# Comparing antibody Fv variants against UPF0728 protein C10orf53 homolog

The target was the UPF0728 protein C10orf53 homolog from Gnathostomata.

Target sequence: MPQAALVTIRYGPYESCGVVDHRTSRLQGLQAMLEANGHHCILEQFLDWNMVEIIVKGESVFTCKITDLDFGGDGKLDPICKAAVKAVNDAY

Starting Fv, numbered sequentially along each chain: VH: EVQLVQSGAEVKKPGSSVKVSCKASGGNFRYSLVSWVRQAPGQGLEWMGGIAVIADPTNYAQKFQGRVTITADESTSTAYMELSSLRSEDTAVYYCARRAVTPEEPAEYSWGQGTLVTVSS VL: NFMLTQPHSVSESPGKTVTISCTRSSGKVRSHLVYWYQQRPGSAPTTVIYRGIERASGVPDRFSGSIDSSSNSASLTISGLKTEDEADYYCQSSDNNIINMVFGGGTKLTVL

The two are predicted to dock like this:
Amino acid sequence: MPQAALVTIRYGPYESCGVVDHRTSRLQGLQAMLEANGHHCILEQFLDWNMVEIIVKGESVFTCKITDLDFGGDGKLDPICKAAVKAVNDAY
Amino acid sequence: EVQLVQSGAEVKKPGSSVKVSCKASGGNFRYSLVSWVRQAPGQGLEWMGGIAVIADPTNYAQKFQGRVTITADESTSTAYMELSSLRSEDTAVYYCARRAVTPEEPAEYSWGQGTLVTVSS
Amino acid sequence: NFMLTQPHSVSESPGKTVTISCTRSSGKVRSHLVYWYQQRPGSAPTTVIYRGIERASGVPDRFSGSIDSSSNSASLTISGLKTEDEADYYCQSSDNNIINMVFGGGTKLTVL
């Protein structure tokens, strides 16, 4: 059984409507899926454009492009969110 | 605005322990990263360890591993650092520093006023 | 495991511009948050820059931070130097465990 863990979600800026900025709306499903699996998520901006990186116990266990994640929702139908949860669970 | 108020100065004998408190006001203490940093006279800043208040994970600098314990109490919005087996070289000003780990607050560090701990025989 | 290297001291005249460097020995400086702290004699540190480039609350816009990937360094730039800027300046960064802190050795800024 995976132990509840602190999961750090690092995310970079991306362009939308001509503006580059850090945005969290595409992270909502990922957060929801990880929290539903008993993990505590914190968000940390970084400078790497368009990147999402998930850190568990100081190790990078999953990466994706933030623009590939679905807007909002609970993440249950997003295959990237499912892959991320599996990677986090396998790291325990 | 987050403010951190630390407990008062202490004079300790070698071999004893000290526990310094750091009470936060403002911000959301649950979503805090609290760090303990010391500064010996005339020296630079030295990290001792820290705690992410959510779920209480801690980490300590190797130099202090086994001698330092860092805890947090959400009900009082207070973090603590306890250093045992004190030596004269532990004489320093001890600071707490806090930043948010949520995008809803600026992630800038706020610093406590410092606590002078003097270890003398 | 990494170190942050700062010059021991820098000096410059009032009204001029100074830049303090902070070079990371391993890992990409751009992949981890960089903080700059100001410490006046006898006082606690205060945050000047967070996330490498963002000014903390109440910090004048003559303070700025930057990241240079080619030299793997962060910089603090202070323009329009004032005598009140005379202080020790520390950079700080982390690794993938955000609880960890590594400080540079500090830079004494003298305003002549």
């Amino acid at each position: 059984m995976p132990q509840a863990a602190l999961v750090t979600i690092r995310y970079g800026p991306y362009e939308s409507c001509g503006v580059v900025d850090h945005r969290t709306s595409r992270l909502q499903g990922l957060q929801a899926m990880l929290e539903a699996n008993g993990h505590h998520c914190i968000l940390e901006q970084f400078l790497d454009w368009n990147m999402v990186e998930i850190i568990v116990k100081g190790e990078s266990v999953f990466t994706c492009k933030i623009t590939d994640l679905d807007f909002g929702g609970d993440g249950k139908l997003d295959p990237i969110c499912k892959a991320a949860v599996k990677a986090v669970n396998d790291a325990y | 605005e987050v403010q951190l108020v630390q407990s008062g100065a202490e004079v300790k004998k070698p071999g004893s322990s000290v526990k310094v408190s750091c009470k936060a006001s403002g911000g959301n203490f649950r979503y805090s990263l609290v760090s303990w940093v010391r500064q010996a006279p005339g020296q630079g800043l030295e990290w001792m360890g820290g705690i992410a208040v959510i779920a209480d994970p801690t980490n300590y600098a190797q130099k202090f591993q086994g001698r330092v314990t860092i805890t947090a109490d959400e009900s009082t919005s207070t973090a603590y650092m306890e250093l045992s087996s004190l030596r004269s070289e532990d004489t320093a000003v001890y600071y707490c520093a806090r930043r948010a780990v949520t995008p809803e607050e600026p992630a800038e560090y706020s610093w406590g006023q410092g606590t002078l701990v003097t270890v003398s025989s | 495991n990494f170190m942050l290297t700062q010059p021991h001291s820098v000096s410059e005249s009032p009204g001029k511009t100074v830049t303090i460097s902070c070079t990371r020995s391993s890992g990409k400086v751009r992949s981890h948050l960089v903080y700059w702290y100001q410490q006046r004699p006898g006082s606690a540190p205060t945050t000047v820059i967070y996330r490498g480039i963002e000014r903390a609350s109440g910090v004048p816009d003559r303070f700025s931070g930057s990241i240079d990937s080619s030299s793997n360094s962060a910089s603090l730039t202070i323009s329009g130097l004032k005598t009140e800027d005379e202080a020790d300046y520390y950079c700080q960064s982390s690794d993938n465990n955000i609880i960890n802190m590594v400080f540079g050795g500090g830079t004494k800024l003298t305003v002549l």

All structures and binding outcomes here came from computational prediction, and none was measured.

## Design 1

Binding was evaluated for light-chain R30L and L33D, which were predicted to hurt it badly. In the starting design, these CDR-L1 residues lay against the target, Arg30 on target Leu47 and Leu33 on target Glu44. The variant could not be placed reliably. An aspartate beside Glu44 may have caused charge repulsion, but the changes were not separated. The start remained the working design.

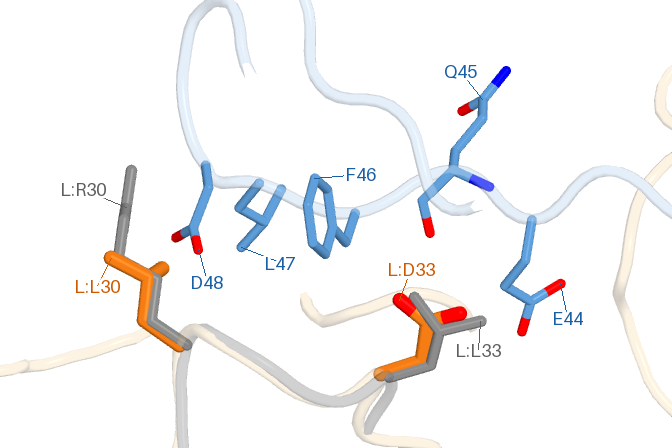
Light-chain R30L and L33D overlaid on the earlier pose near target Glu44 through Asp48, with old side chains gray, new ones orange and target residues blue. Here and below, any dashes link polar atoms that lie close in one sampled model; only those that persist from model to model count as bonds in the text.

## Design 2

The light-chain L33H and N97D variant gained a great deal of predicted affinity. His33 kept leucine's contact with target Glu44 and added hydrogen bonds to that residue and to the backbone of target Gln45. Asp97 in CDR-L3 only grazed target Gly58, as asparagine had, while heavy-chain Ala55 picked up a contact with target Leu6.

Histidine can both pack and hydrogen-bond, making it the likelier contributor, though neither change was tested alone. Both went into the working design.

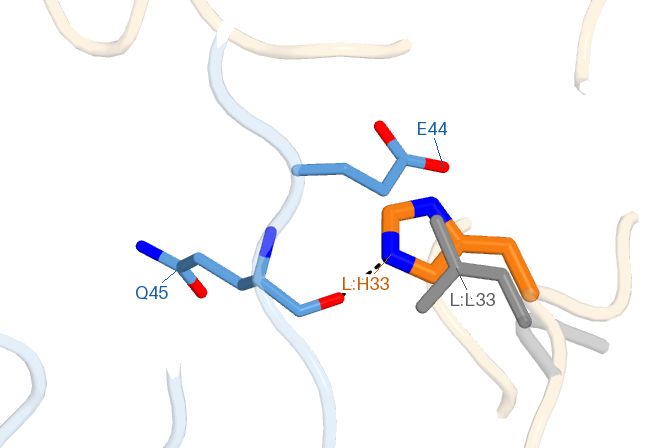
Light-chain L33H beside target Glu44 and Gln45.

## Design 3

Against the target, heavy-chain R30S made for a far worse predicted binder. Arg30 in CDR-H1 had only brushed target His40, yet with serine the complex had no dependable placement. So slight a contact did not explain the loss. The arginine may have supported the loop's shape or supplied useful charge, and it was kept.

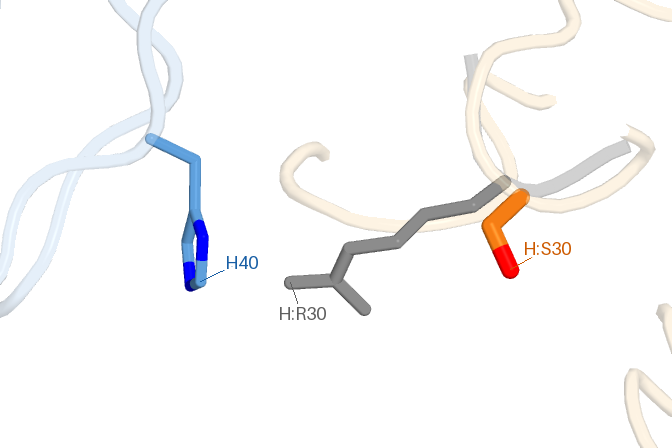
Heavy-chain R30S overlaid on the earlier pose near target His40.

## Design 4

The sequence containing heavy-chain P103L and light-chain R51F was predicted to bind more loosely. Pro103 in CDR-H3 had rested against target Thr24 and Leu43, whereas leucine reached only Leu43. Arg51 in CDR-L2 had lain along target Gln45 and hydrogen-bonded to it. Phenylalanine, unable to supply that bond, merely skimmed target Glu44, and light-chain His33 lost its packing against Glu44. Either change could have been responsible, and neither was kept.

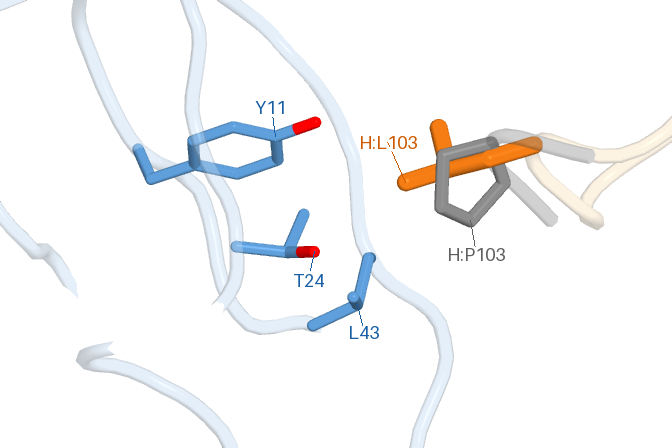
Heavy-chain P103L with target Tyr11, Thr24 and Leu43.

## Design 5

Binding was evaluated for heavy-chain P103D, which helped in the prediction. Aspartate preserved proline's contacts with target Thr24 and Leu43 and added a hydrogen bond to Thr24. Heavy-chain Ala52 also settled against target Leu6. A short hydrogen-bond acceptor seemed to suit this loop threonine, adding a polar interaction without sacrificing fit. Asp103 joined the working design.

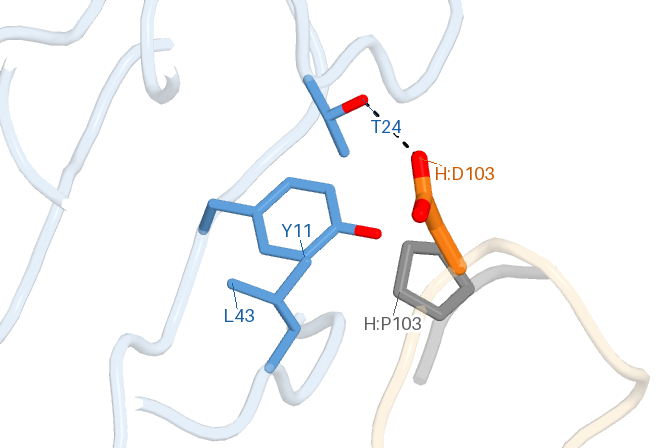
Heavy-chain P103D with target Tyr11, Thr24 and Leu43.

## Design 6

The variant with heavy-chain I54Y and D103Y plus light-chain R30Y lost much of its predicted affinity. Previously, Ile54 in CDR-H2 had covered target His40, Asp103 had bonded to target Thr24, and Arg30 had lain on target Leu47 while forming a salt bridge with target Asp48. No trustworthy arrangement emerged afterward. Three bulky rings may have crowded the interface while removing polar contacts, and all were dropped.

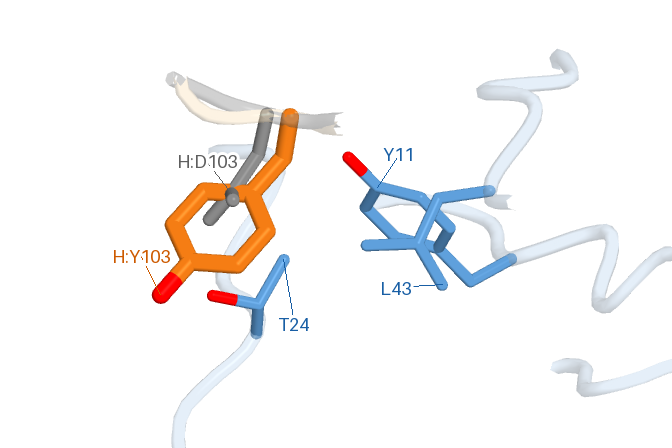
Heavy-chain D103Y overlaid on the earlier pose near target Tyr11, Thr24 and Leu43.

## Design 7

Light-chain K28R and R51Q made for a worse binder in the model. Lys28 in CDR-L1 had no consistent target contact, and arginine there only just reached target Asp48. At position 51, glutamine gave up arginine's hydrogen bond and packing with target Gln45, leaving a glancing touch. That looked like the more probable cause, and the working design stayed as it was.

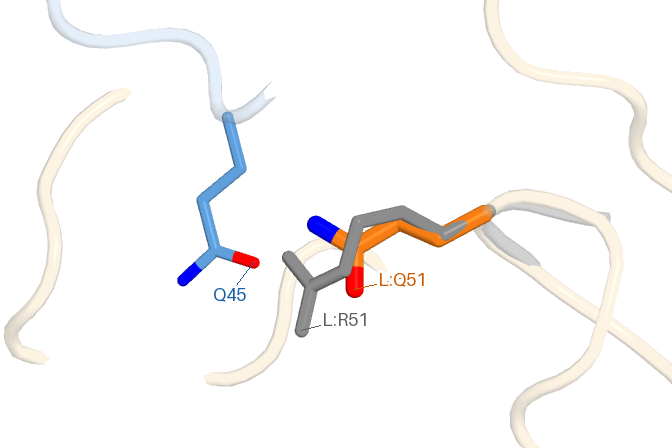
Light-chain R51Q beside target Gln45.

## Design 8

The sequence containing light-chain R51Q alone was computed to bind more loosely. Again, the hydrogen bond and close fit with target Gln45 dwindled to a faint contact, so R51Q was enough to cause a loss without K28R. In this background, the shorter glutamine apparently could not engage Gln45 as arginine did. The change was set aside.

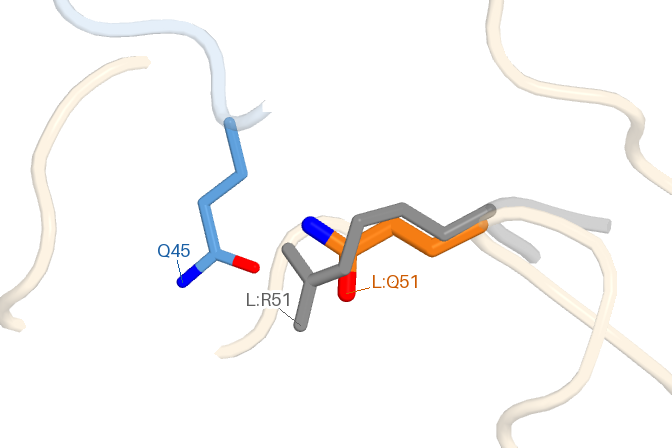
Light-chain R51Q on its own, with target Gln45.

## Design 9

Binding was evaluated for heavy-chain I54V, P57Q and R99S, which sharply reduced predicted affinity. In CDR-H2, Val54 still met target His40 and Gln57 still met target Leu6. In CDR-H3, however, Arg99's salt bridge to target Glu44 vanished, and serine found no lasting partner. Light-chain His33 also stopped packing against Glu44. Leaving that carboxylate without its countercharge was the most plausible cause, though R99S was not isolated. None was carried forward.

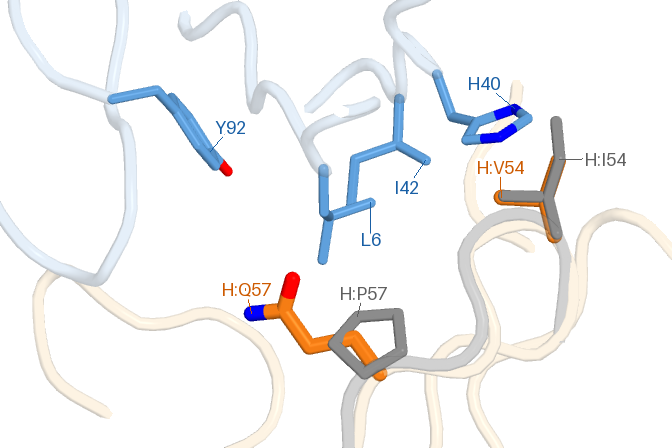
Heavy-chain I54V and P57Q with target Leu6, His40, Ile42 and Tyr92.

## Design 10

The heavy-chain A52V variant kept about the same predicted affinity. This CDR-H2 position leaned on target Leu6 as either alanine or valine. There seemed to be room for a slightly larger hydrophobic group but little to gain from it, so the working design retained alanine.

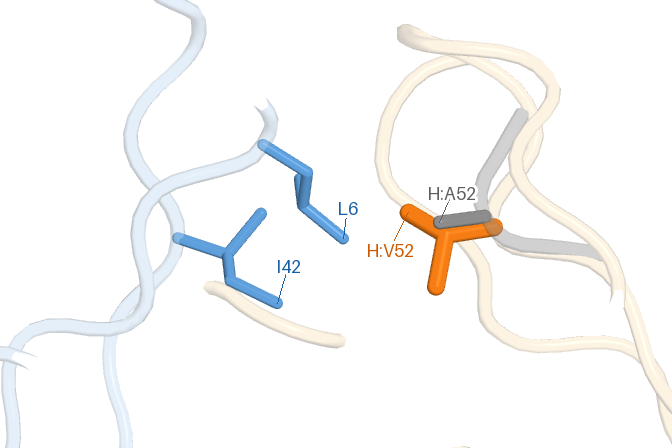
Heavy-chain A52V with target Leu6 and Ile42.

## Design 11

Against the target, light-chain R30L and S31T made for a much poorer predicted binder. Leu30 lost arginine's salt bridge to target Asp48 and hardly reached target Leu47, while Thr31 preserved serine's backbone hydrogen bond to target Arg10. The contacts pointed toward position 30, where arginine had offered both length and charge, although threonine's branching could also have strained the loop. Both changes were discarded.

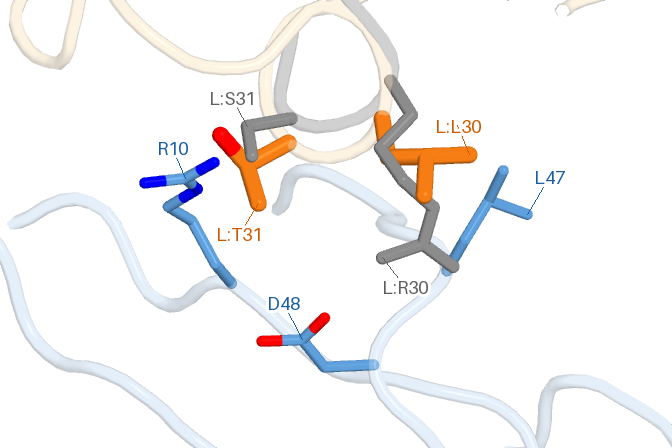
Light-chain S31T and R30L with target Arg10, Leu47 and Asp48.

## Design 12

The sequence containing light-chain S31G and I98F was predicted to bind far more loosely. Ser31 had bonded through its backbone to target Arg10, and Ile98 in CDR-L3 had nestled against target Ile42 and Glu44. The variant's placement was too uncertain to read contacts from. Glycine might have loosened CDR-L1, or phenylalanine might have been too large for the strand surface. Neither was kept.

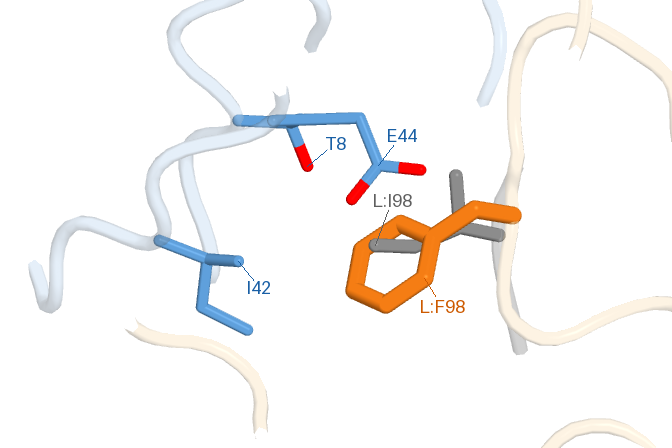
Light-chain I98F with target Thr8, Ile42 and Glu44.

## Design 13

Binding was evaluated for light-chain S31V and N96I, which hurt it severely in the model. Val31 retained the backbone bond to target Arg10. Ile96 in CDR-L3 still lay against target Ile55 and Gly58 and added Ser60, but lost asparagine's hydrogen bond to Arg10. Light-chain His33 also lost its packing with target Glu44. Hydrophobic replacements probably suited the charged Arg10 poorly, and the working design was unchanged.

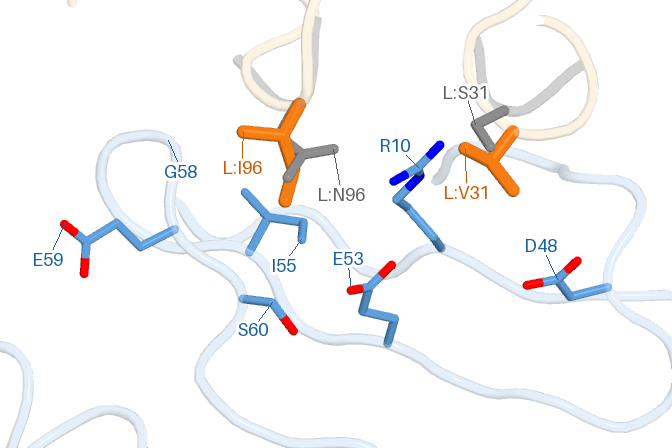
Light-chain N96I and S31V with target residues including Arg10, Ile55, Gly58 and Ser60.

## Design 14

The variant with heavy-chain P57I and V101D plus light-chain R51A lost a large amount of predicted affinity. Pro57 had contacted target Leu6, and Arg51 had held target Gln45. Val101 in CDR-H3 had sat against target Ile42, with a hydrogen bond between its backbone and that of target Leu43. No convincing complex emerged for the variant. Burying aspartate against a hydrophobic strand would be costly, but the other changes could have contributed. All three were dropped.

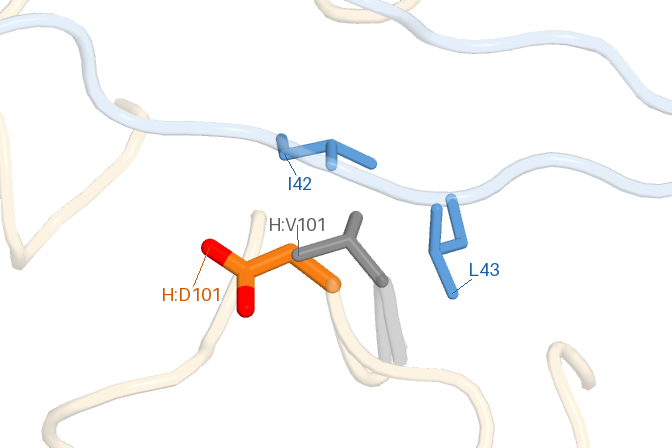
Heavy-chain V101D with target Ile42 and Leu43.

## Design 15

Light-chain R30F and R51Q made for a worse predicted binder. Phe30 maintained contact with target Leu47 but could not replace the salt bridge to target Asp48, and Gln51 only grazed target Gln45. Light-chain His33 shifted its packing from target Glu44 to Gln45. Since R51Q alone had also been worse, phenylalanine's own cost was unclear. Neither change was adopted.

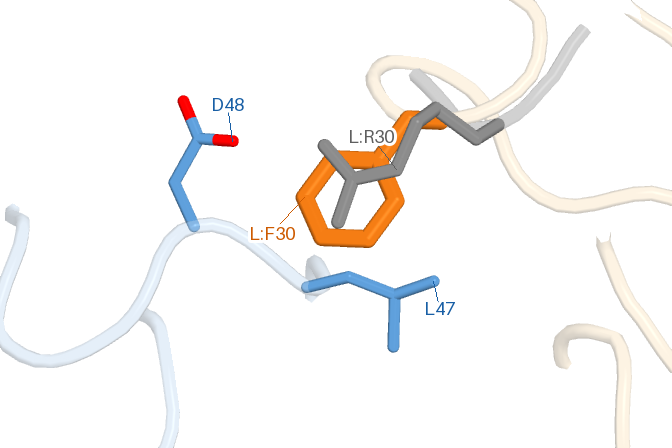
Light-chain R30F with target Leu47 and Asp48.

## Design 16

The sequence containing heavy-chain I54Q and light-chain H32E bound much more loosely in the prediction. Ile54 had rested on target His40, while His32 in CDR-L1 had lightly touched target Arg10. Glutamate near an arginine might sound attractive, but the variant had no reliable pose to show such a pairing. Lost hydrophobic packing or a disturbed CDR-L1 could each have mattered, and both changes were left behind.

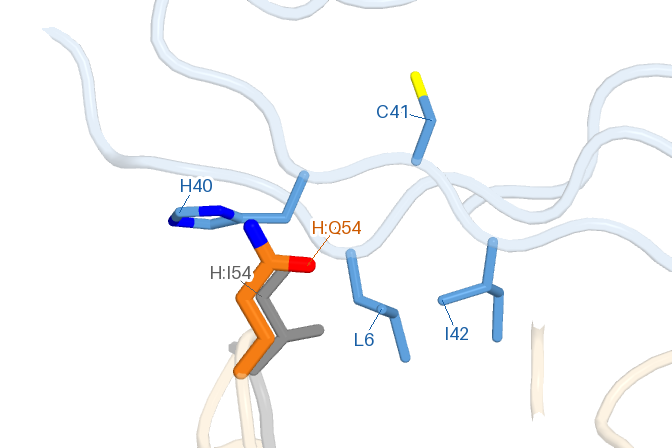
Heavy-chain I54Q overlaid on the earlier pose near target Leu6, His40, Cys41 and Ile42.

## Design 17

Binding was evaluated for heavy-chain T102S with light-chain H33L and R51Q, which together improved predicted affinity. Ser102 in CDR-H3 skimmed target Leu43, as threonine had. His33 had contacted target Glu44 and the Gln45 backbone, whereas Leu33 lay against target Phe46 and Leu47. Gln51 lacked arginine's hydrogen bond but now fitted against Gln45.

Nearby, light-chain Arg30 gained a backbone-to-backbone hydrogen bond with target Leu47, and light-chain Ser31 gained a further hydrogen bond to target Arg10. Heavy-chain Ala52 lost contact with target Leu6.

Leu33 had faced Glu44 in the starting design, and R51Q had been unfavorable alone, so the gain probably reflected a different seating of the light-chain loops in this combination. No single change could take the credit, and all three were kept.

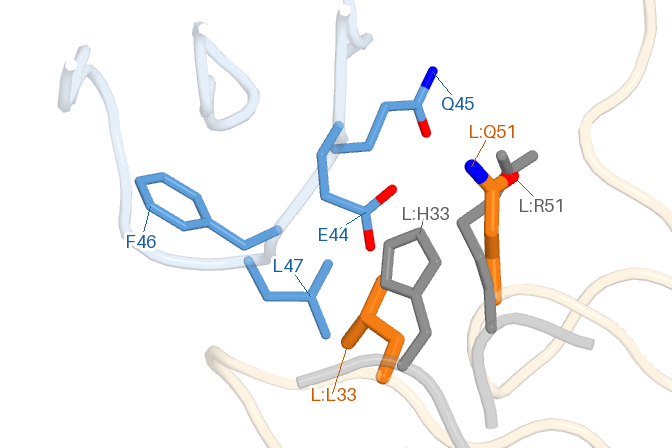
Light-chain H33L and R51Q with target Glu44, Gln45, Phe46 and Leu47.

## The resulting Fv

Design 17 was the best overall, with far better predicted binding than the start. It carried heavy-chain T102S and P103D and light-chain R51Q and N97D, with light-chain position 33 back at leucine.

Final sequence: VH: EVQLVQSGAEVKKPGSSVKVSCKASGGNFRYSLVSWVRQAPGQGLEWMGGIAVIADPTNYAQKFQGRVTITADESTSTAYMELSSLRSEDTAVYYCARRAVSDEEPAEYSWGQGTLVTVSS VL: NFMLTQPHSVSESPGKTVTISCTRSSGKVRSHLVYWYQQRPGSAPTTVIYQGIERASGVPDRFSGSIDSSSNSASLTISGLKTEDEADYYCQSSDNDIINMVFGGGTKLTVL

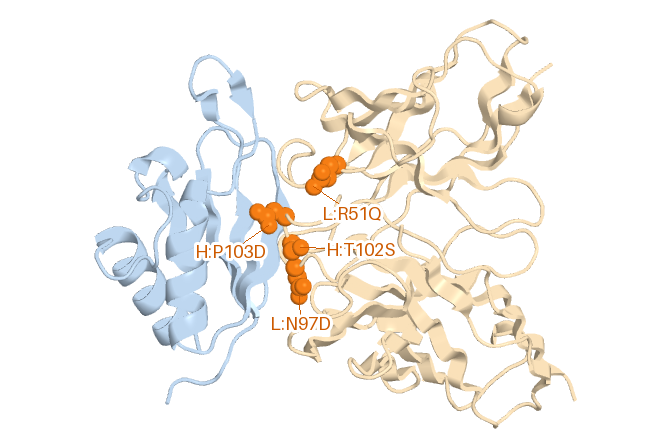
The whole final complex, with the target pale blue, the binder pale orange and side chains that differ from the start as orange spheres.

## What this target wants from a binder

On the heavy chain, the predictions favored compact hydrophobic residues against the target's strands: Ile54, Ala55 and Pro57 over target His40 and Leu6, and Val101 on target Ile42 with its backbone paired to Leu43. Polar partners flanked this patch, with heavy-chain Arg99 countering target Glu44 and heavy-chain Asp103 hydrogen-bonding to target Thr24. Single changes supported Asp103 over proline and, despite its marginal contact, heavy-chain Arg30 over serine.

On the light chain, they favored the long, basic Arg30 near target Leu47 and Asp48, the small, polar Ser31 at target Arg10, Asn96 against target Ile55 and Gly58, and the aliphatic Ile98 at target Ile42. Light-chain positions 33 and 51 depended on context. Arg51 outperformed glutamine alongside His33, but the best combination put Leu33 on target Phe46 and Leu47 and Gln51 on target Gln45.

The predictions disfavored designs that removed the countercharge for target Glu44, put hydrophobic replacements around target Arg10, introduced polar residues at heavy-chain positions 54 or 101, or added bulky aromatics to the interface. These warnings came from grouped changes, so they apply more firmly to those combinations than to any one residue.